# Shaping a minibinder for Nocardia YbaB

The target is the nucleoid-associated protein YbaB from Nocardia: MVTHDARDDANEGEPMANMPDISGVSVMDELVARTERQLERMRDLGDRMAGVRARETSPDGAVTVEVDGNGALLDLVFSPLVNRLTPAEFEQVVVSTARSAAARAFAQRGDLIAAFNEDNGAGTREIH

The starting design is a 64-residue minibinder: PPDIRLRASQIVKVEASPVEDTDDPNLARITVTHRMDDGTEETVSQVFTREIAEGAMKYLPALL

Computed backbone of the complex, before any changes:
Amino acid sequence: MVTHDARDDANEGEPMANMPDISGVSVMDELVARTERQLERMRDLGDRMAGVRARETSPDGAVTVEVDGNGALLDLVFSPLVNRLTPAEFEQVVVSTARSAAARAFAQRGDLIAAFNEDNGAGTREIH
Amino acid sequence: PPDIRLRASQIVKVEASPVEDTDDPNLARITVTHRMDDGTEETVSQVFTREIAEGAMKYLPALL
Repeated sequence: MVTHDARDDANEGEPMANMPDISGVSVMDELVARTERQLERMRDLGDRMAGVRARETSPDGAVTVEVDGNGALLDLVFSPLVNRLTPAEFEQVVVSTARSAAARAFAQRGDLIAAFNEDNGAGTREIH
Repeated sequence: PPDIRLRASQIVKVEASPVEDTDDPNLARITVTHRMDDGTEETVSQVFTREIAEGAMKYLPALL
């Protein structure tokens, strides 16, 4: 009767005794940390994509076009050299320069996505 | 003569006018007004041939 372990009961009631599996807590913390890192990587990709810009100048130097990552026009510059062009040449130079700028922007965006997928594949392997 | 720059998100207006000091009908002045980040407006202009000026005025909305 006296050997009834009231002292042992106090030890059993302690929260520390109820955390016998540190690996269970560690697994949860690792999952949270991996999720937070992945969200940060996605945000970083989004920031880099939003910053994609491409600038193209025509071969004769008459027209310069700058576009964003979607090919939307940001900047258009006409030098005095455009006055040497016929109207048909002017239209063709503007359109071809804008198309070239857009193509460059799309290529940069594609490179960012490809690089992200390479890193994501490596990170996925680490998780399993 | 300077380049004429059109910053798509900042354009207030684009105008064509006769060139002062000449009666040459084959010349036109294109004037671009931008609203700057501090709220002021800046105006730049350049002389073009009439046909180039017409092309610029015609295609600018399609580019913006």

The site on YbaB runs from Leu73 along a strand, Leu74 to Phe78, and into a largely helical stretch carrying Val82, Asn83, Pro87, Phe90, Glu91 and Val94. The binder's first strand pairs with the target strand through backbone hydrogen bonds, its helix covers the neighboring hydrophobic surface, and its fourth strand meets target Asn83.

All structures and outcomes here are computational predictions about the interface, not measurements. Each round mutates the best design so far, the incumbent, and is compared with it. Mutations always refer to the binder.

## The helix over target Phe78 and Phe90

Is p.Gly55Ile + p.Leu60Phe harmful or helpful to the modelled complex? Neither; it is roughly neutral, and the starting design stays.

Binder Gly55 only grazes target Phe90, whereas isoleucine reaches target Pro87, Phe90 and Glu91. Binder Leu60 just brushes target Leu76, whereas phenylalanine rests against target Phe78. Meanwhile, binder Ala8 loses its contact with target Leu73. Adding hydrophobic contact does not automatically improve a design.

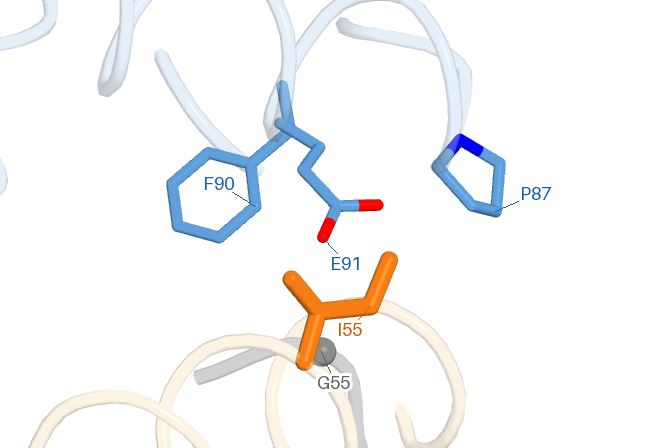
The p.Gly55Ile mutation, with the old residue in gray, the new side chain in orange, and target Pro87, Phe90 and Glu91 in blue. Here and below, any dashes link polar atoms that lie close in one sampled model; the text counts only contacts that most of the models share.

Would you expect p.Gly55Ser + p.Ala56Lys to push predicted affinity up or down? Down, so the pair is dropped.

The variant cannot be placed reliably on the target. In the incumbent, binder Ala56 sits against target Phe90, and a long, charged lysine plausibly fits badly where a methyl group meets an aromatic ring. The serine arrives with it, however, and may share the blame.

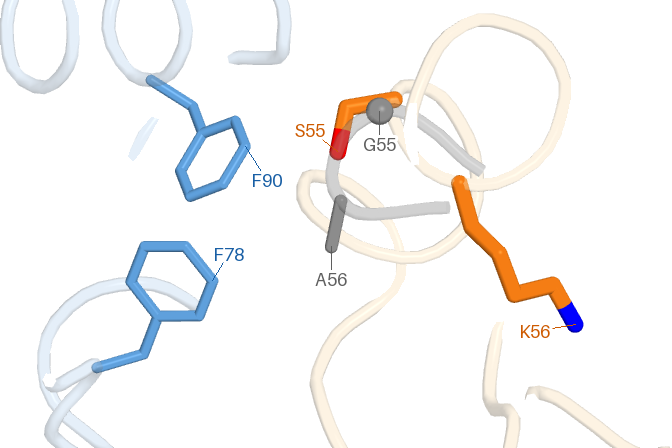
The p.Gly55Ser + p.Ala56Lys variant laid onto the incumbent's pose, beside target Phe78 and Phe90.

If we introduce p.Gly55Arg, does predicted binding go down? No, it holds steady, and glycine remains.

Where glycine offers almost nothing, binder Arg55 lies along target Pro87 and Phe90 and forms a salt bridge with target Glu91. The cost of immobilizing a flexible side chain and stripping water from the charges may cancel what these contacts provide.

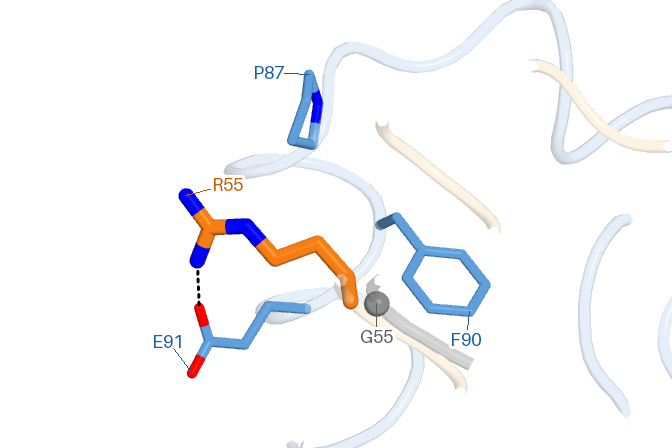
The p.Gly55Arg mutation with target Pro87, Phe90 and Glu91.

Does p.Leu60Met strengthen modelled binding? No, binding is predicted to weaken, and the incumbent stands.

Binder Leu60 makes only glancing contact with target Leu76, and the methionine variant has no dependable pose to compare. Methionine is also hydrophobic, but its unbranched, more flexible chain may support this part of the helix less well.

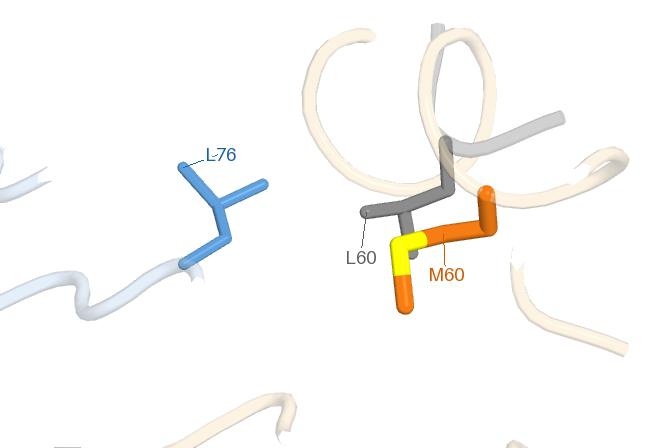
The p.Leu60Met mutation near target Leu76.

Is p.Leu60Ile harmful or helpful to the predicted complex? Helpful, by a large margin, and this variant becomes the incumbent.

In place of leucine's light touch on target Leu76, binder Ile60 settles against target Phe78, although the backbone hydrogen bond from binder Val47 to target Asn83 disappears. Isoleucine has the same atoms as leucine but branches closer to the backbone, so shape is the likely cause. Reaching target Phe78 is probably not the whole explanation, since phenylalanine also does so in the neutral first round.

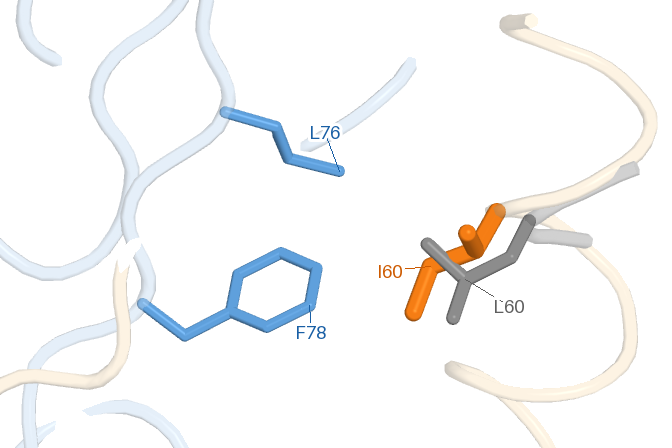
The p.Leu60Ile mutation with target Leu76 and Phe78.

## The paired strands and their flanking loops

Which way do you think p.Asp3Phe moves computed affinity? Sharply down, so aspartate stays.

Binder Asp3 lies against target Val77 and Ser79. Phenylalanine keeps those neighbors and adds target Phe78, and binder Val47 regains its hydrogen bond to target Asn83. Farther away, binder Leu63 loses target Leu76 and binder Leu64 loses target Leu73. The ring may shift how the binder sits, though these contacts alone do not explain so large a drop.

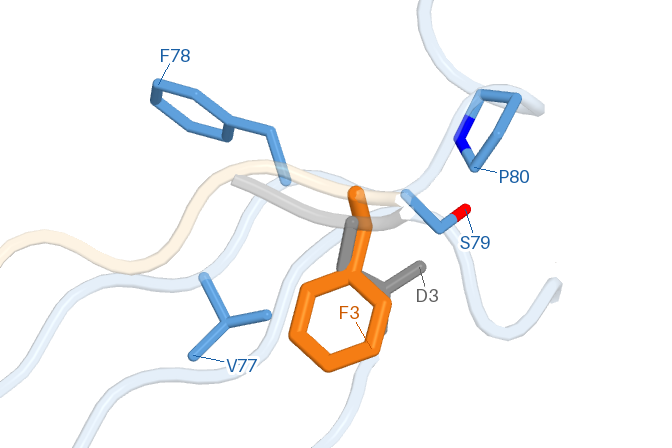
The p.Asp3Phe mutation with target Val77, Phe78, Ser79 and Pro80.

So if we introduce p.Ile4Leu + p.Ala8Leu, does predicted binding fall? No, it rises, and both mutations are carried forward.

Binder Leu4 keeps the backbone hydrogen bond to target Phe78 but gives up isoleucine's packing there. Binder Leu8, like alanine, touches target Leu73 and Leu74 and bonds to the latter's backbone. Its larger side chain may bury more hydrophobic surface, but the round isolates neither mutation.

The other changes look unfavorable: binder Ile60, Leu63 and Leu64 lose contact with target Phe78, Leu76 and Leu73, respectively, and binder Arg5 comes near the like-charged target Arg55. The contacts give no clear account of the gain.

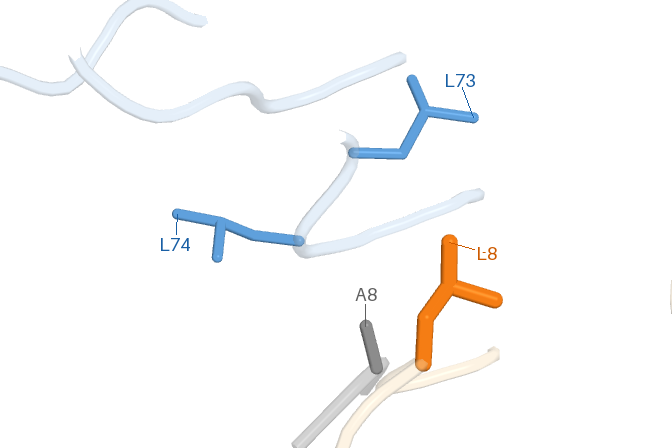
The p.Ala8Leu mutation beside target Leu73 and Leu74.

Does p.Arg5Lys strengthen predicted binding? No, it stays about the same, and arginine is retained.

Lysine preserves the contact with target Val77. It loses the salt bridge to target Asp75 but also escapes the positive charge of target Arg55, while binder Leu4 and Ile60 come to rest on target Phe78. These gains and losses may balance.

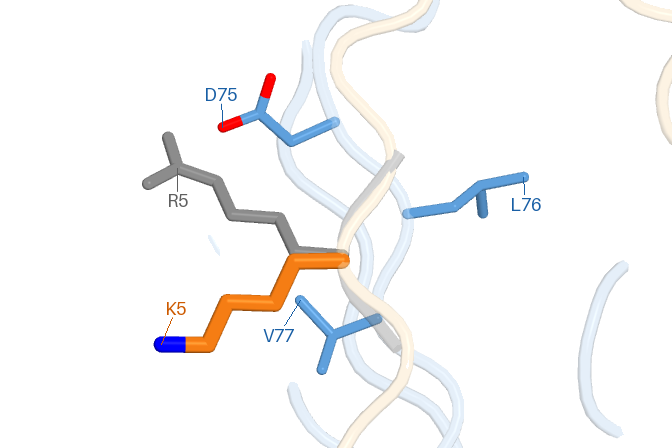
The p.Arg5Lys mutation with target Asp75, Leu76 and Val77.

## Where the helix and strand meet the target's leucines

Does p.Leu63Pro harm or help the modelled complex? Neither, so the incumbent is unchanged.

Binder Leu63 leans on target Leu73, while proline finds no lasting partner. Elsewhere, binder Ala56 gains target Phe78, binder Tyr59 gains target Leu76, and binder Val47 again hydrogen-bonds to target Asn83. Proline usually disrupts a helix, but so near the chain's end there is probably little to disrupt.

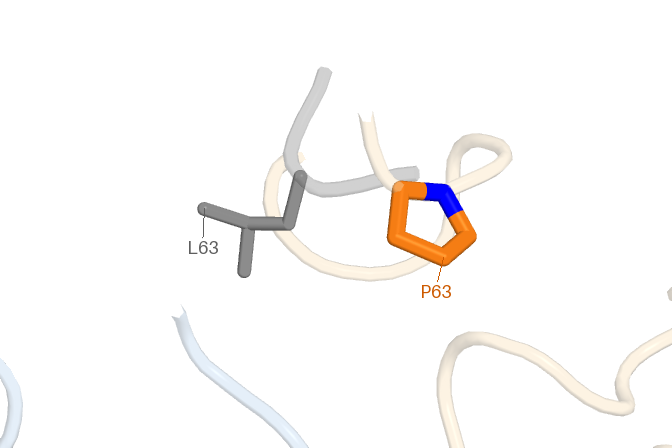
The p.Leu63Pro mutation, with the old binder laid onto the new pose.

What is your guess for p.Pro1Thr + p.Leu6Phe + p.Ser9Thr + p.Tyr59Ile: does predicted affinity go up or down? Up, and all four enter the incumbent.

Binder Tyr59 touches and hydrogen-bonds to target Glu91; isoleucine gives up that bond and nestles among target Phe90, Glu91 and Val94. Binder Phe6 keeps leucine's backbone bond to target Leu76 and its contacts with target Leu76 and Phe78. Binder Thr1 still meets target Pro80, and binder Thr9 only skims target Leu73 and Leu74.

In addition, binder Leu8 gains target Leu76, and binder Ile60 gains target Leu76 and Phe78. A more continuous hydrophobic patch is a reasonable explanation, though no single mutation can take the credit.

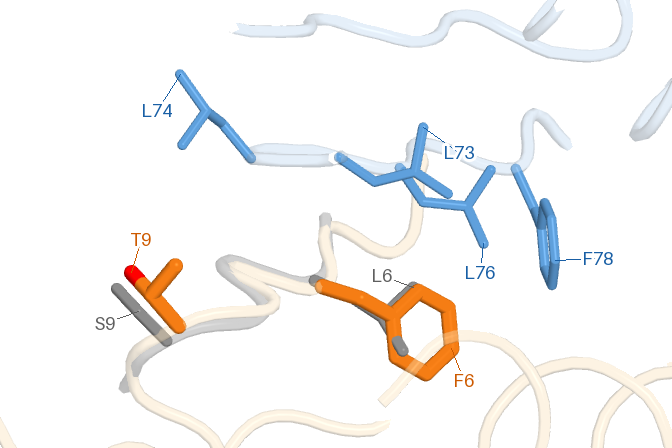
The p.Leu6Phe + p.Ser9Thr mutations with target Leu73, Leu74, Leu76 and Phe78.

If we make p.Leu8Arg + p.Thr9Glu + p.Glu51Val + p.Lys58Asn, does computed binding go down? Yes, it drops, and the set is discarded.

Binder Leu8 spans target Leu73 through Leu76. Arginine keeps the backbone pairing and adds a hydrogen bond to the backbone of target Leu73, but lets go of target Asp75 and Leu76. Binder Asn58 loses lysine's salt bridge to target Glu91. Binder Val51 still meets target Pro87, and binder Glu9 remains peripheral.

Binder Ile60 also loses target Leu76, and binder Leu64 replaces Leu63 against target Leu73. Either the thinner hydrophobic cover or the missing salt bridge could be responsible.

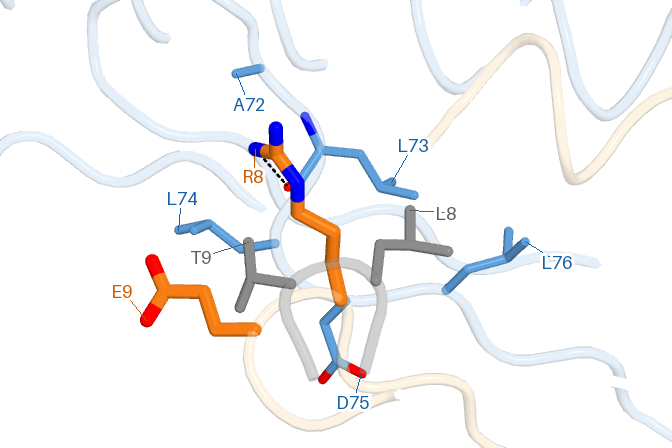
The p.Leu8Arg + p.Thr9Glu mutations beside target Ala72 through Leu76.

Does p.Leu4Phe + p.Phe6Tyr + p.Leu8Phe + p.Ile60Tyr strengthen modelled binding? No, it is predicted to become far weaker, and none of these is kept.

No trustworthy bound arrangement emerges. In the incumbent, binder Leu4, Phe6 and Leu8 supply the backbone pairing, while binder Phe6 and Ile60 share target Leu76 and Phe78. Enlarging all four probably crowds this region and may bury tyrosine hydroxyls without partners.

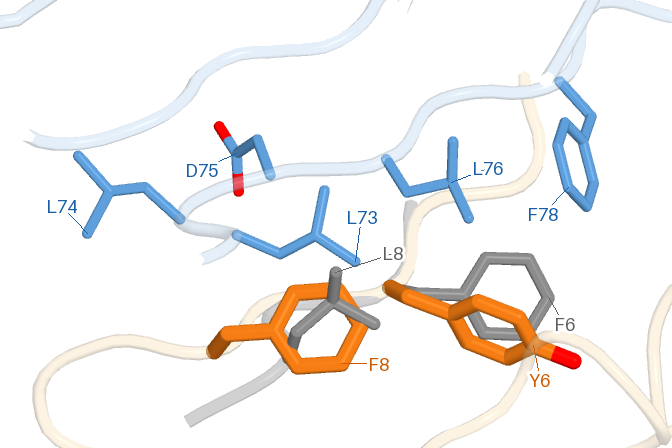
The p.Phe6Tyr + p.Leu8Phe mutations with target Leu73 through Leu76 and Phe78.

Is p.Leu8Phe alone harmful or helpful to the predicted complex? Very harmful, so leucine stays.

The ring retains target Leu73 and Leu74, and the backbone bond survives, but contact with target Asp75 and Leu76 is gone. Binder Ile59 loses target Phe90, although binder Arg5 gains packing against target Asp75 and binder Ala56 against target Phe78. Hydrophobicity is evidently not enough at position 8: a flat, rigid ring seems unable to fit where branched leucine does.

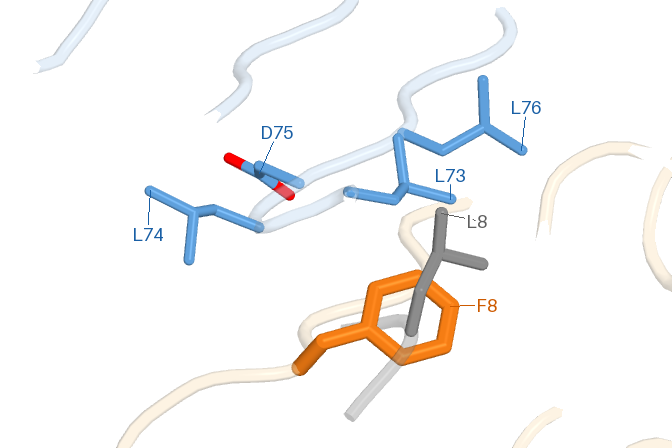
The p.Leu8Phe mutation with target Leu73, Leu74, Asp75 and Leu76.

Would you say p.Thr1Ser + p.Pro2Ile + p.Arg7Val + p.Leu8Met pushes expected affinity up or down? Far down, and the incumbent holds.

The variant's position on the target is too uncertain to read. Beforehand, binder Thr1 rests on target Pro80, binder Pro2 hardly reaches it, and binder Arg7 grazes target Leu74 and Asp75. Binder Leu8 is the most engaged of the four, making its replacement a natural suspect, but losing proline's rigidity or arginine's charge could also matter.

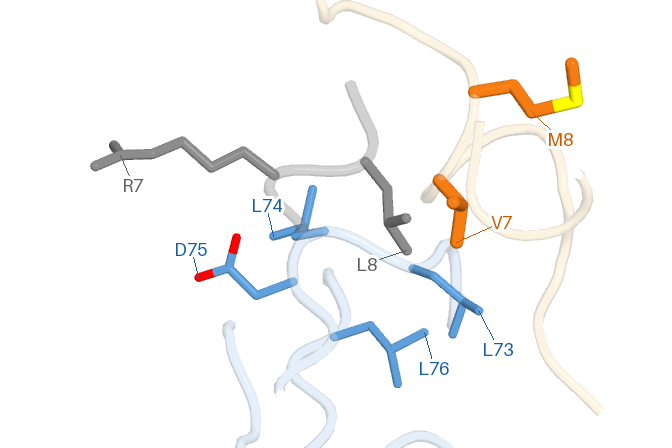
The p.Arg7Val + p.Leu8Met mutations, with the variant laid onto the incumbent's pose beside target Leu73 through Leu76.

If we introduce p.Thr1Pro + p.Asp3Ala + p.Phe6Leu + p.Gly55Glu, does predicted binding decline? No, it holds steady, which leaves the incumbent in place.

Binder Pro1 and Leu6 keep the contacts of the residues they replace. Binder Ala3 retains target Ser79 but loses target Val77, and binder Ile60 loses target Leu76. Binder Glu55 gains target Pro87 and Phe90 while bringing its negative charge near target Glu91. Positions 1 and 6 appear to tolerate their starting residues, although opposing effects could be hidden here.

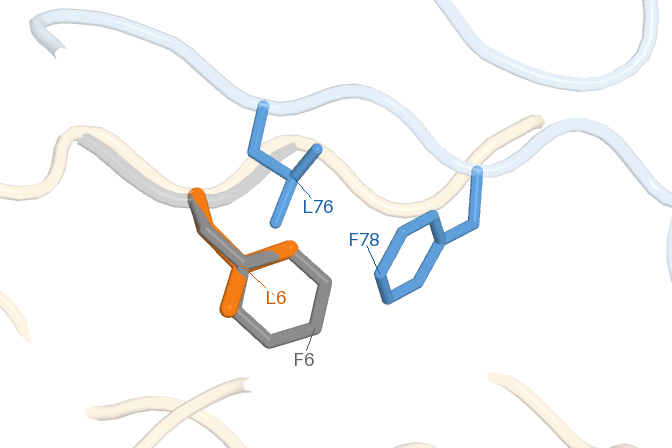
The p.Phe6Leu mutation with target Leu76 and Phe78.

Does p.Asp3Glu + p.Leu8Arg strengthen computed binding? No, it weakens greatly, and the pair is rejected.

Binder Glu3 keeps aspartate's contacts with target Val77 and Ser79. Binder Arg8 holds on to target Leu74, backbone bond included, but loses target Leu73, Asp75 and Leu76. Binder Ile60 also leaves target Leu76. A charge at position 8 probably suits this leucine-rich surface poorly, though arginine is never tested there alone.

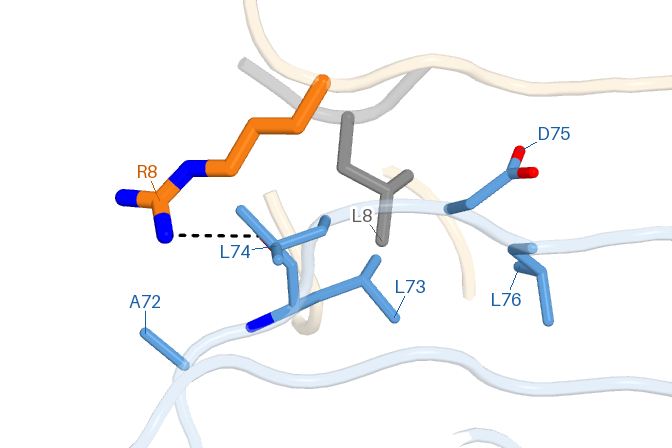
The p.Leu8Arg mutation beside target Ala72 through Leu76.

## The fourth strand at target Asn83

Is p.Thr49Ser harmful or helpful to the modelled complex? Strongly harmful, so threonine stays.

Both residues make a backbone hydrogen bond to target Asn83, but only threonine also fits closely against it. Serine lacks just a methyl group, which probably supplies that contact. Threonine's greater preference for strands may also steady the binder here.

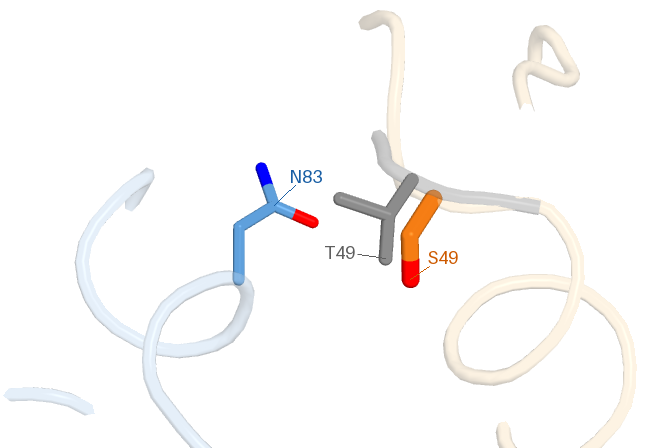
The p.Thr49Ser mutation beside target Asn83.

## The interface as a whole

The best design in the series is the incumbent from round ten, predicted to bind far better than the start. It carries p.Pro1Thr + p.Ile4Leu + p.Leu6Phe + p.Ala8Leu + p.Ser9Thr + p.Tyr59Ile + p.Leu60Ile.

Its sequence is: TPDLRFRLTQIVKVEASPVEDTDDPNLARITVTHRMDDGTEETVSQVFTREIAEGAMKIIPALL

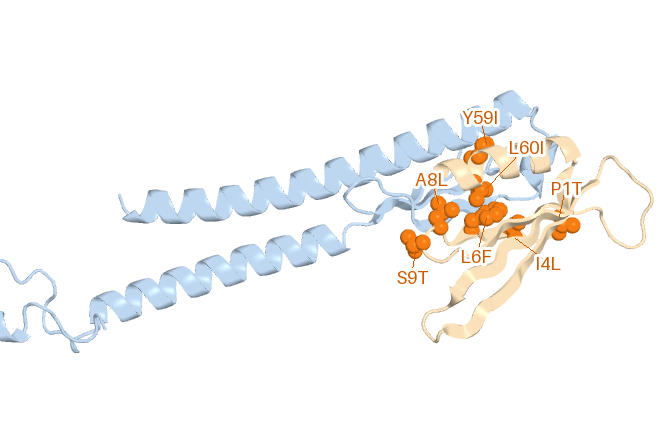
The final complex, with the target in pale blue, the binder in pale orange, and side chains that differ from the start as orange spheres.

The predictions favor a binder whose backbone at positions 4, 6 and 8 pairs with target Phe78, Leu76 and Leu74, with closely fitted hydrophobic side chains around it. On the binder, that means leucine at 8, phenylalanine or perhaps leucine at 6, and isoleucine at 60 over target Leu76 and Phe78. Binder Phe48, Ile52, Ala56 and Ile59 extend the cover across target Val82, Phe90 and Val94, though the first two are never varied. Threonine at binder position 49 is strongly preferred to serine beside target Asn83.

Salt bridges appear less decisive. Adding one at binder position 55 or removing one at 5 changes little, and the one from binder Lys58 is never tested alone. Binder position 63 tolerates even proline.

The predictions argue against phenylalanine at binder position 3 or 8 and methionine at 60. With less certainty, because other mutations accompany them, they also disfavor arginine or methionine at 8, lysine at 56, and several enlarged aromatic side chains crowded over the target strand.